# Side-chain changes in a minibinder against a ParB/Sulfiredoxin domain-containing protein

The target was a ParB/Sulfiredoxin domain-containing protein from Pseudonocardiaceae.

Target sequence: MVDRVDALIEHATGIFNAPNSVVDRDKYAALMSDMAERGWQGPPLLVDGENAFTGSHRIAAVSDLWNRERITVEIPYVQVADLCAEFDIDFDALVEDWVAGSGDMLDLSDRLTELLPAEVVAYLGMDLH

Starting binder sequence: SRERRFRRQVRYIAEEINRRLAGDPKKRDDLMRLLARVAATDANEAGFPNLGWVMWAVERLSR

The predicted pose of the binder on its target:
Amino acid sequence: MVDRVDALIEHATGIFNAPNSVVDRDKYAALMSDMAERGWQGPPLLVDGENAFTGSHRIAAVSDLWNRERITVEIPYVQVADLCAEFDIDFDALVEDWVAGSGDMLDLSDRLTELLPAEVVAYLGMDLH
Amino acid sequence: SRERRFRRQVRYIAEEINRRLAGDPKKRDDLMRLLARVAATDANEAGFPNLGWVMWAVERLSR
Repeated sequence: MVDRVDALIEHATGIFNAPNSVVDRDKYAALMSDMAERGWQGPPLLVDGENAFTGSHRIAAVSDLWNRERITVEIPYVQVADLCAEFDIDFDALVEDWVAGSGDMLDLSDRLTELLPAEVVAYLGMDLH
Repeated sequence: SRERRFRRQVRYIAEEINRRLAGDPKKRDDLMRLLARVAATDANEAGFPNLGWVMWAVERLSR
């Protein structure tokens, strides 16, 4: 399962829109320092176009490293459409049901994780929201 | 002001929902309800990213 997700990973040096604001300043400072030394660590982002469902602290760190240090960090990501196609998930139907119900962004992520294999959820860091 | 910009964005998205989903009353009503929930959120900075997600949903459902 993980090998199939790994095959979907793309890389970009562009900007993704983060799902949330950065709120944990101690976690953020450690992340930024580590990223400056080792580049992107952790799971790829899950995205739809330029909008990320995950990775708010890492997206902010990439931006700050460029703006403050001129350090370029490549961002690994997986398009949600590609992920859903790989696992036979009708993402458009999922979005329709989500809009009809709660419309909470965290709920959309939870709905998607219920349809994916547990090892894929763990690999993408989706269970660490 | 920030409040004025937020209300302008809410109005813009409402107009887009009515325009793009005129032919699909269920989706239009669902999206308007979503917009209303987001517009009722505290007017601090949290509201602007959520408006972006509403517009994202509009575009997805109106393809």

Every structure and binding outcome here came from computation, not from experiment.

## 1. D30L and L34E

The binder with D30L and L34E was predicted to bind far less avidly than the starting design. In the binder's second helix, Asp30 had rested against the target's Ala100, and Leu34 against Gly103. The mutant could not be placed reliably on the target, so neither change could be blamed individually.

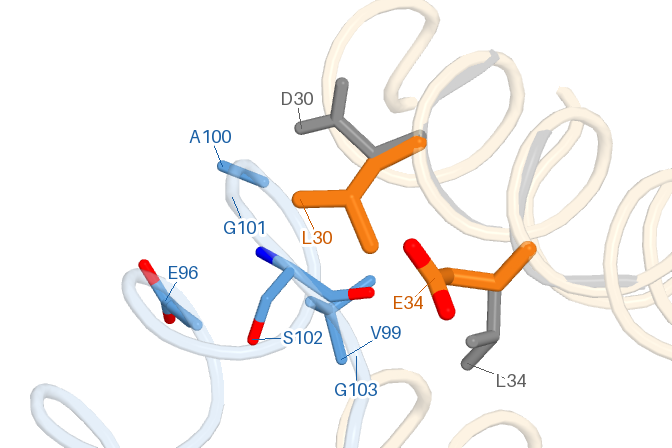
D30L and L34E laid onto the earlier pose near target Ala100 and Gly103, with old side chains gray, new ones orange and target residues blue. The close-ups each come from a single predicted structure, whose polar contacts are dashed; only those that persist from model to model count as bonds in the text.

## 2. K27E

With K27E, the modelled binder appeared to bind less tightly. Lys27, in its second helix, had formed a salt bridge with the target's Glu96. Glutamate put a negative charge beside that acid, and repulsion probably outweighed a new contact between binder Leu34 and target Trp98.

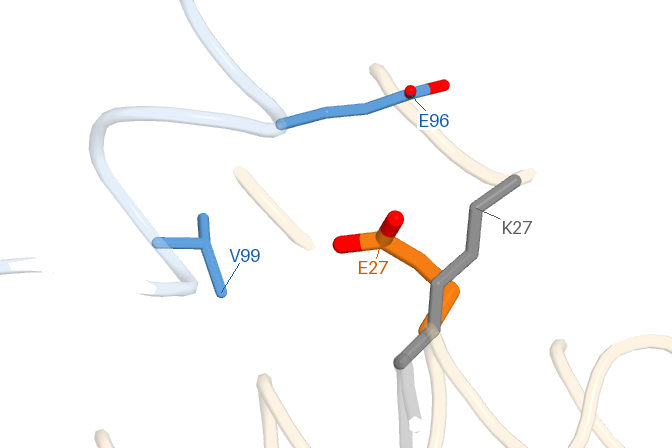
K27E beside target Glu96 and Val99.

## 3. K27Y and L61A

The K27Y, L61A mutant performed far worse in prediction than the best design so far, and had no dependable pose. Leu61, in the binder's third helix, had covered the target's Val95, Glu96 and Val99. Alanine offers much less nonpolar surface, and tyrosine cannot replace the Lys27 salt bridge, so either change may have hurt.

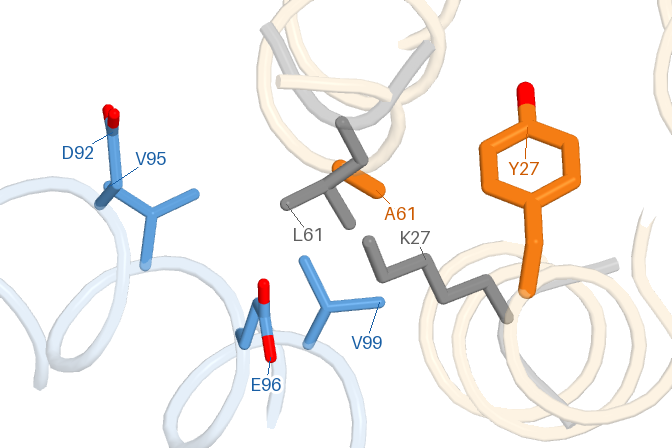
K27Y and L61A laid onto the earlier pose near target Val95, Glu96 and Val99.

## 4. D30K, R33L and R60I

With D30K, R33L and R60I, the predicted grip on the target was looser than before, and the docking was uncertain. Binder Asp30 had touched target Ala100, while Arg33 had no stable partner. Arg60, in the third helix, had paired with the target's Asp48 and Asp92 and leaned on Phe91. Isoleucine cannot form salt bridges, making it a plausible but unproven culprit.

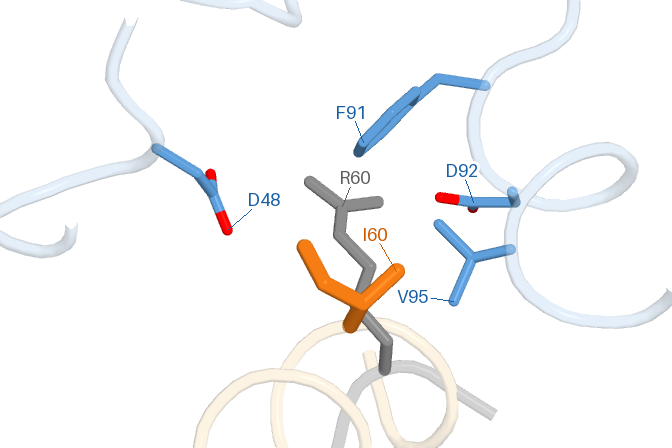
R60I near target Asp48, Phe91 and Asp92.

## 5. K27W

After K27W, the binder showed a loss in computed affinity. Tryptophan lay against the target's Glu96 and Val99 but gave up the salt bridge. Binder Leu34 picked up target Trp98, while Leu61 lost Glu96. The bulky ring apparently did not repay what it displaced.

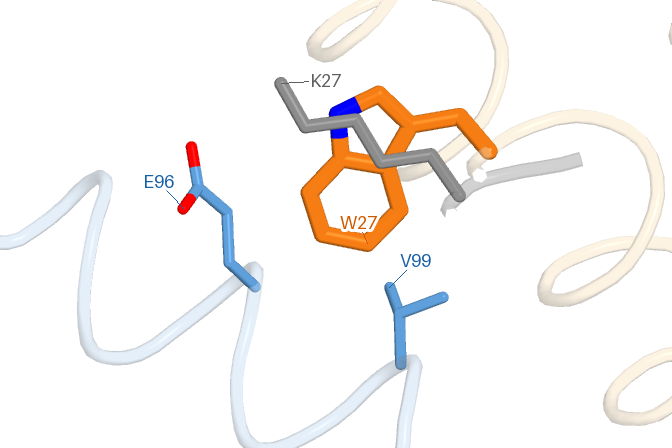
K27W against target Glu96 and Val99.

## 6. D30T, A36G and P49L

Together, D30T, A36G and P49L appeared to compromise predicted binding. The binder's Thr30 kept target Ala100 and added Val99, and Leu49 reached Asn20 and Ser21, where proline had made no lasting contact. These gains did not explain the result. Position 36 stayed off the interface, but glycine there may have destabilized the second helix.

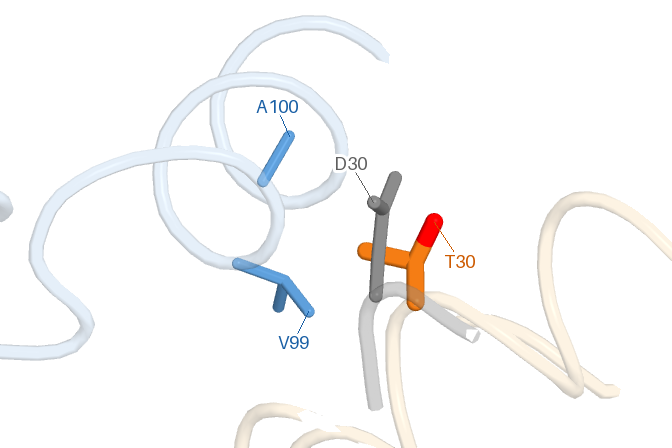
D30T beside target Val99 and Ala100.

## 7. K26R, D30E and L61F

The binder with K26R, D30E and L61F was expected to bind less avidly than the best design so far. Its Phe61 covered the same target residues as leucine had, and Arg26 lost lysine's faint contact with Ala100. Glu30 brought its charge near the target's Glu96, a possible penalty. Binder Lys27 also stopped packing against Glu96, although Leu34 gained Trp98.

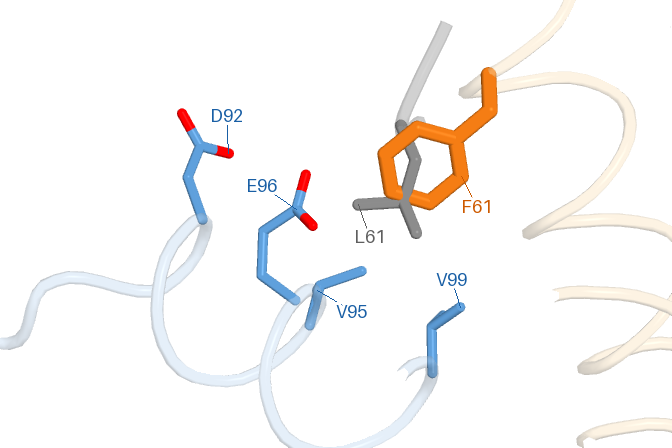
L61F over target Val95, Glu96 and Val99.

## 8. D30Y and R63M

With D30Y and R63M, the binder appeared to bind far less tightly in the model, and no trustworthy pose emerged. Its terminal Arg63 had held no steady target contact, whereas Asp30 had sat against Ala100. A large ring might crowd that spot, though the changes were not separated.

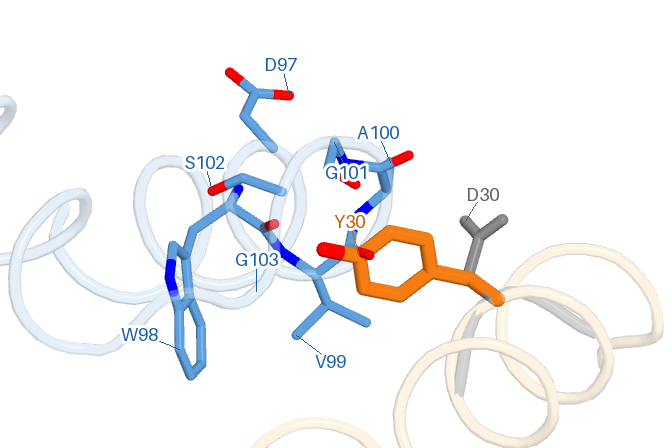
D30Y laid onto the earlier pose near target Val99, Ala100 and Gly101.

## 9. K26W, L34M and R63Y

The K26W, L34M, R63Y mutant was predicted to perform far worse than the best design so far. Of the binder residues replaced, Lys26 had only grazed target Ala100, Leu34 had met Gly103, and Arg63 had no regular partner. Without a credible pose, the contacts offered no explanation.

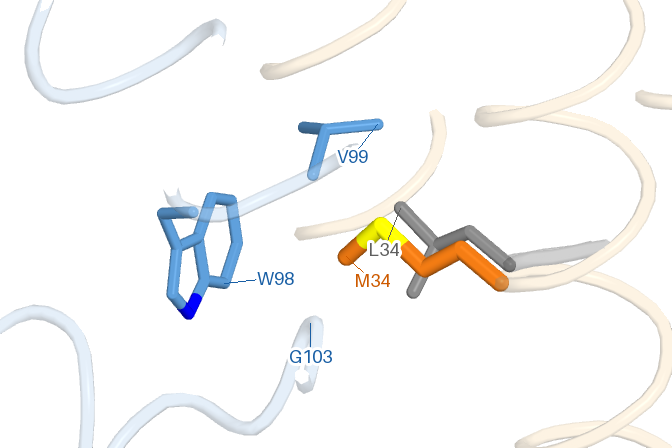
L34M near target Trp98, Val99 and Gly103.

## 10. K26N, R60K and R63E

With K26N, R60K and R63E, the modelled grip was looser than before. The binder's Lys60 kept the salt bridge to target Asp48 and packed against Phe91 and Val95, but lost the bridge to Asp92. Glu63 placed a negative charge near that same aspartate, and Asn26 had no steady partner. Poorer charge matching around Asp92 was a likely cause.

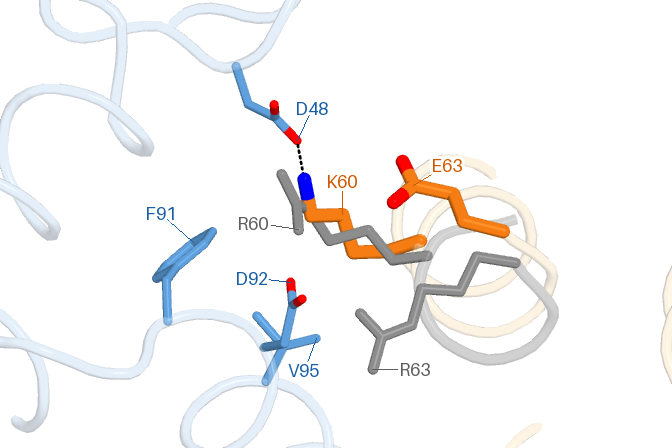
R60K and R63E near target Asp48, Phe91 and Asp92.

## 11. P49I

After P49I, the binder showed a gain in predicted affinity. Pro49, in its third helix, had made no stable target contact, whereas isoleucine packed against the target's loop residue Asn20. That added surface probably helped. Leucine had reached this loop too, but its companion changes obscured its effect. P49I was carried forward.

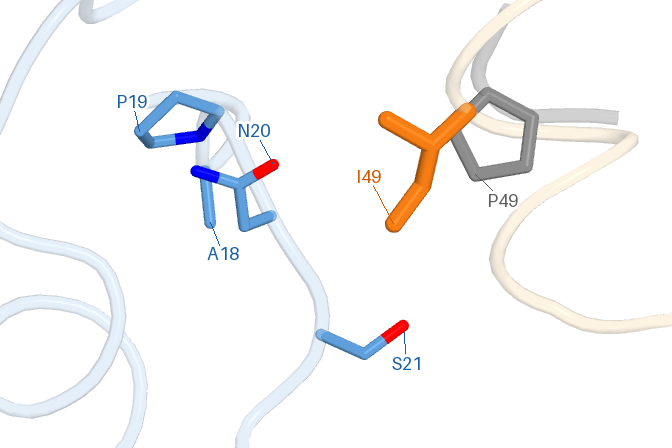
P49I beside target Pro19, Asn20 and Ser21.

## 12. K27R and W53L

K27R with W53L appeared to compromise computed binding severely. The binder's Trp53, in the third helix, had hydrogen-bonded to the backbone of target Pro19 and packed against Pro19, Asn51, Ala52, Phe53 and Met105. Leucine, smaller and lacking a side-chain donor, touched only Trp98 and Met105.

Binder Arg27 made a salt bridge to target Glu96, which Lys27 had merely touched in the preceding model, and Leu34 gained Trp98. Losing the tryptophan was therefore the likelier cause.

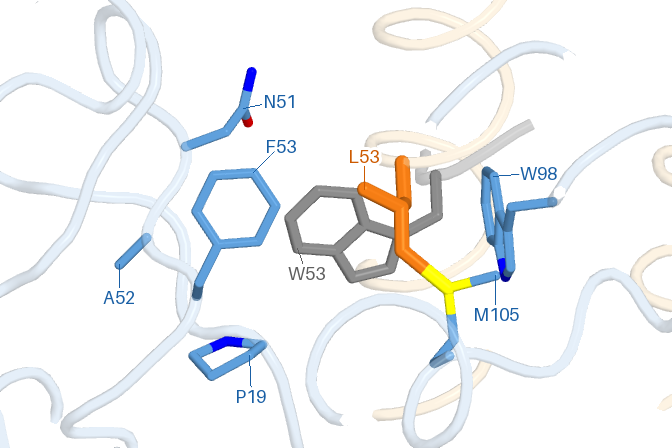
W53L among target Pro19, Asn51, Phe53, Trp98 and Met105.

## 13. L34R and A46D

The binder with L34R and A46D was predicted to bind more avidly than the best design so far. Where its Leu34 had touched only target Gly103, arginine packed against Trp98 and Val99 and hydrogen-bonded to the backbone of Trp98, Val99, Gly101 and Gly103. Carbonyls exposed at the end of a helix suit arginine's donors well.

In the binder's third helix, Asp46 hydrogen-bonded to the side chain and backbone of target Ser21, which alanine had only brushed. Binder Arg37 also engaged Gly101 and Ser102, while Trp56 lost its packing against Asp48. Both changes were kept, and either could have contributed.

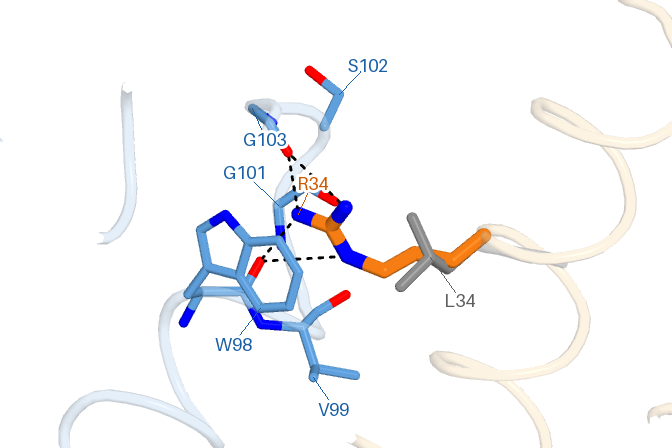
L34R beside target Trp98, Val99, Gly101 and Gly103.

## 14. D24N, K27R and G52R

With D24N, K27R and G52R, the modelled binder appeared to bind more tightly. Its Gly52 had offered the target nothing, whereas arginine reached from the third helix to pack against Asn17 and hydrogen-bond to Asn51 and the Ala18 backbone. Binder Arg27 added a salt bridge to target Glu96, and Asn24 stayed clear of the interface. The new polar contacts plausibly outweighed the loss of Asp46's bond to the Ser21 backbone. All three changes were carried forward.

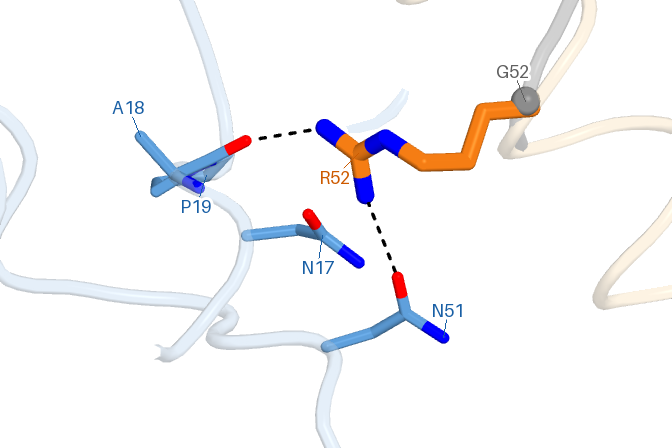
G52R near target Asn17, Ala18 and Asn51.

## 15. D46A

The D46A mutant performed far worse in prediction than the best design so far. Restoring alanine removed the binder's hydrogen bond to target Ser21, and the complex could no longer be modelled with confidence. This single change showed that Asp46 mattered here, probably by anchoring that target loop.

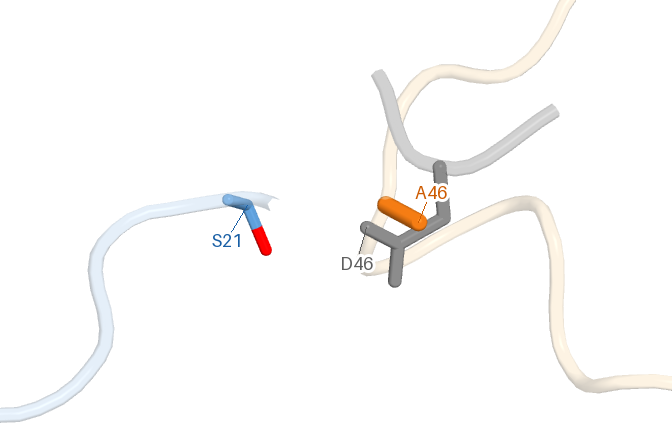
D46A laid onto the earlier pose beside target Ser21.

## 16. D30G

The D30G mutant's predicted grip was looser than before. Binder Asp30 had packed against target Val99 and Ala100, but glycine only skimmed Val99, and binder Leu61 lost Val99 too. Reduced packing and a more flexible helix were both reasonable explanations.

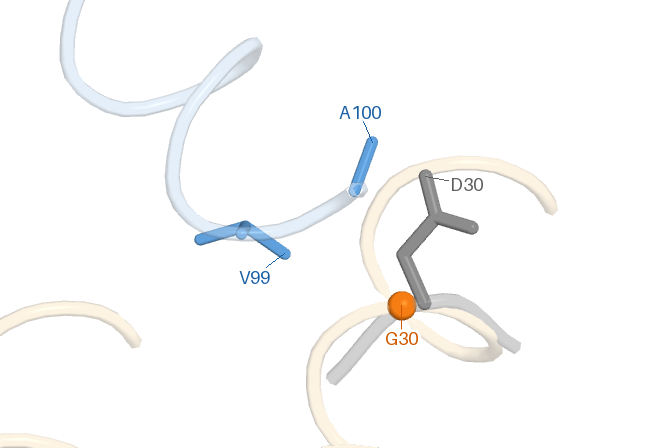
D30G near target Val99 and Ala100.

## 17. R27L and D30E

After R27L and D30E, computed affinity was roughly level with the best design so far, which was retained. The binder's Leu27 gave up the bridge to target Glu96 and scarcely reached Val99. Glu30 kept only Ala100, and binder Leu61 traded Val99 for Asp92. The contacts did not explain the tie, but the bridge was evidently dispensable in this combination.

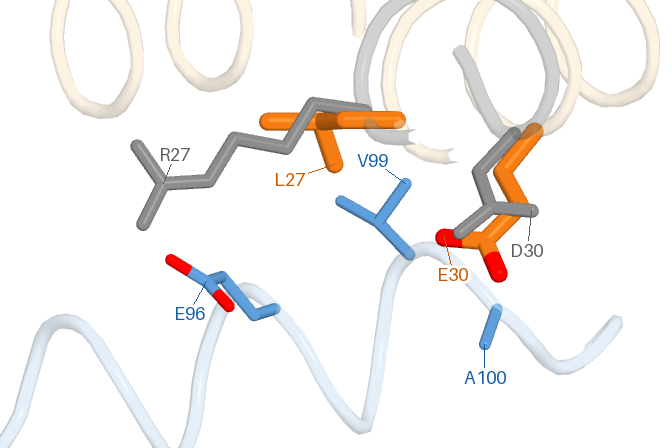
R27L and D30E near target Glu96, Val99 and Ala100.

## 18. D30E, D46K and L61M

D30E, D46K and L61M together appeared to weaken predicted binding greatly. The binder's Glu30 and Met61 kept their predecessors' partners, but Lys46 hydrogen-bonded to target Asn20 instead of Ser21. Binder Arg27 also lost its packing against Glu96, while Trp56 gained Asn51. Losing Asp46 was the leading suspect, given the D46A result.

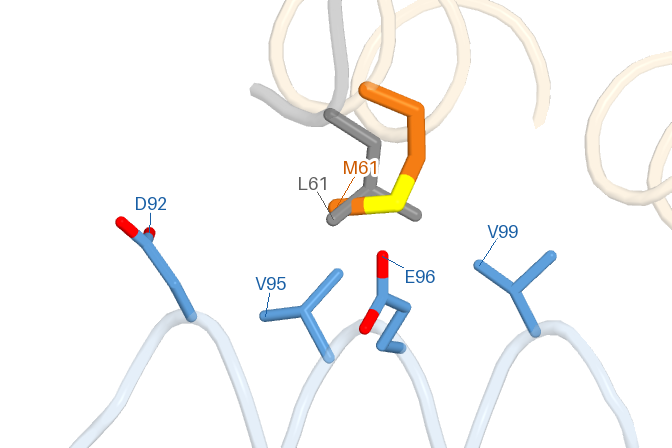
L61M over target Val95, Glu96 and Val99.

## What the target wants from a binder

The best design overall was mutant 14, carrying D24N, K27R, L34R, A46D, P49I and G52R. It had a confidently modelled interface and was predicted to bind far better than the starting design.

Final binder sequence: SRERRFRRQVRYIAEEINRRLAGNPKRRDDLMRRLARVAATDANEDGFINLRWVMWAVERLSR

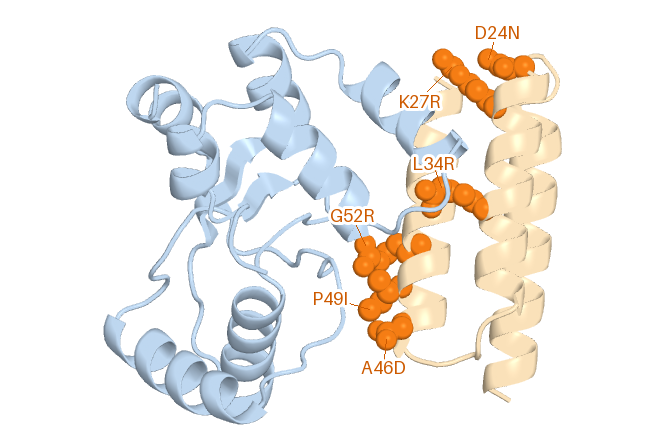
The final complex, with the target pale blue, the binder pale orange and side chains that differ from the start as orange spheres.

The predictions favored a nonpolar core in which binder Trp53 met target Pro19, Phe53 and Met105, and Leu61 covered Val95 and Val99. Binder Trp56, against Phe53, Phe91, Val95 and Leu108, and Leu31, against Val99, completed it but were never varied.

Around that core, they favored binder Arg34 and the unvaried Arg37 facing the target backbone near Gly101, and Arg60 between Asp48 and Asp92. Along the target's Asn17 to Ser21 loop, they favored binder Asp46 and Arg52 for hydrogen bonds and Ile49 for packing. Binder Arg27 complemented target Glu96, although leucine was tolerated there alongside Glu30.

The predictions argued against placing acids close to the target's Glu96 or Asp92, replacing binder Asp46, or putting large rings at 27 or glycine at 30. Shrinking binder Trp53, Arg60 or Leu61 also looked unfavorable, though only combined changes tested this.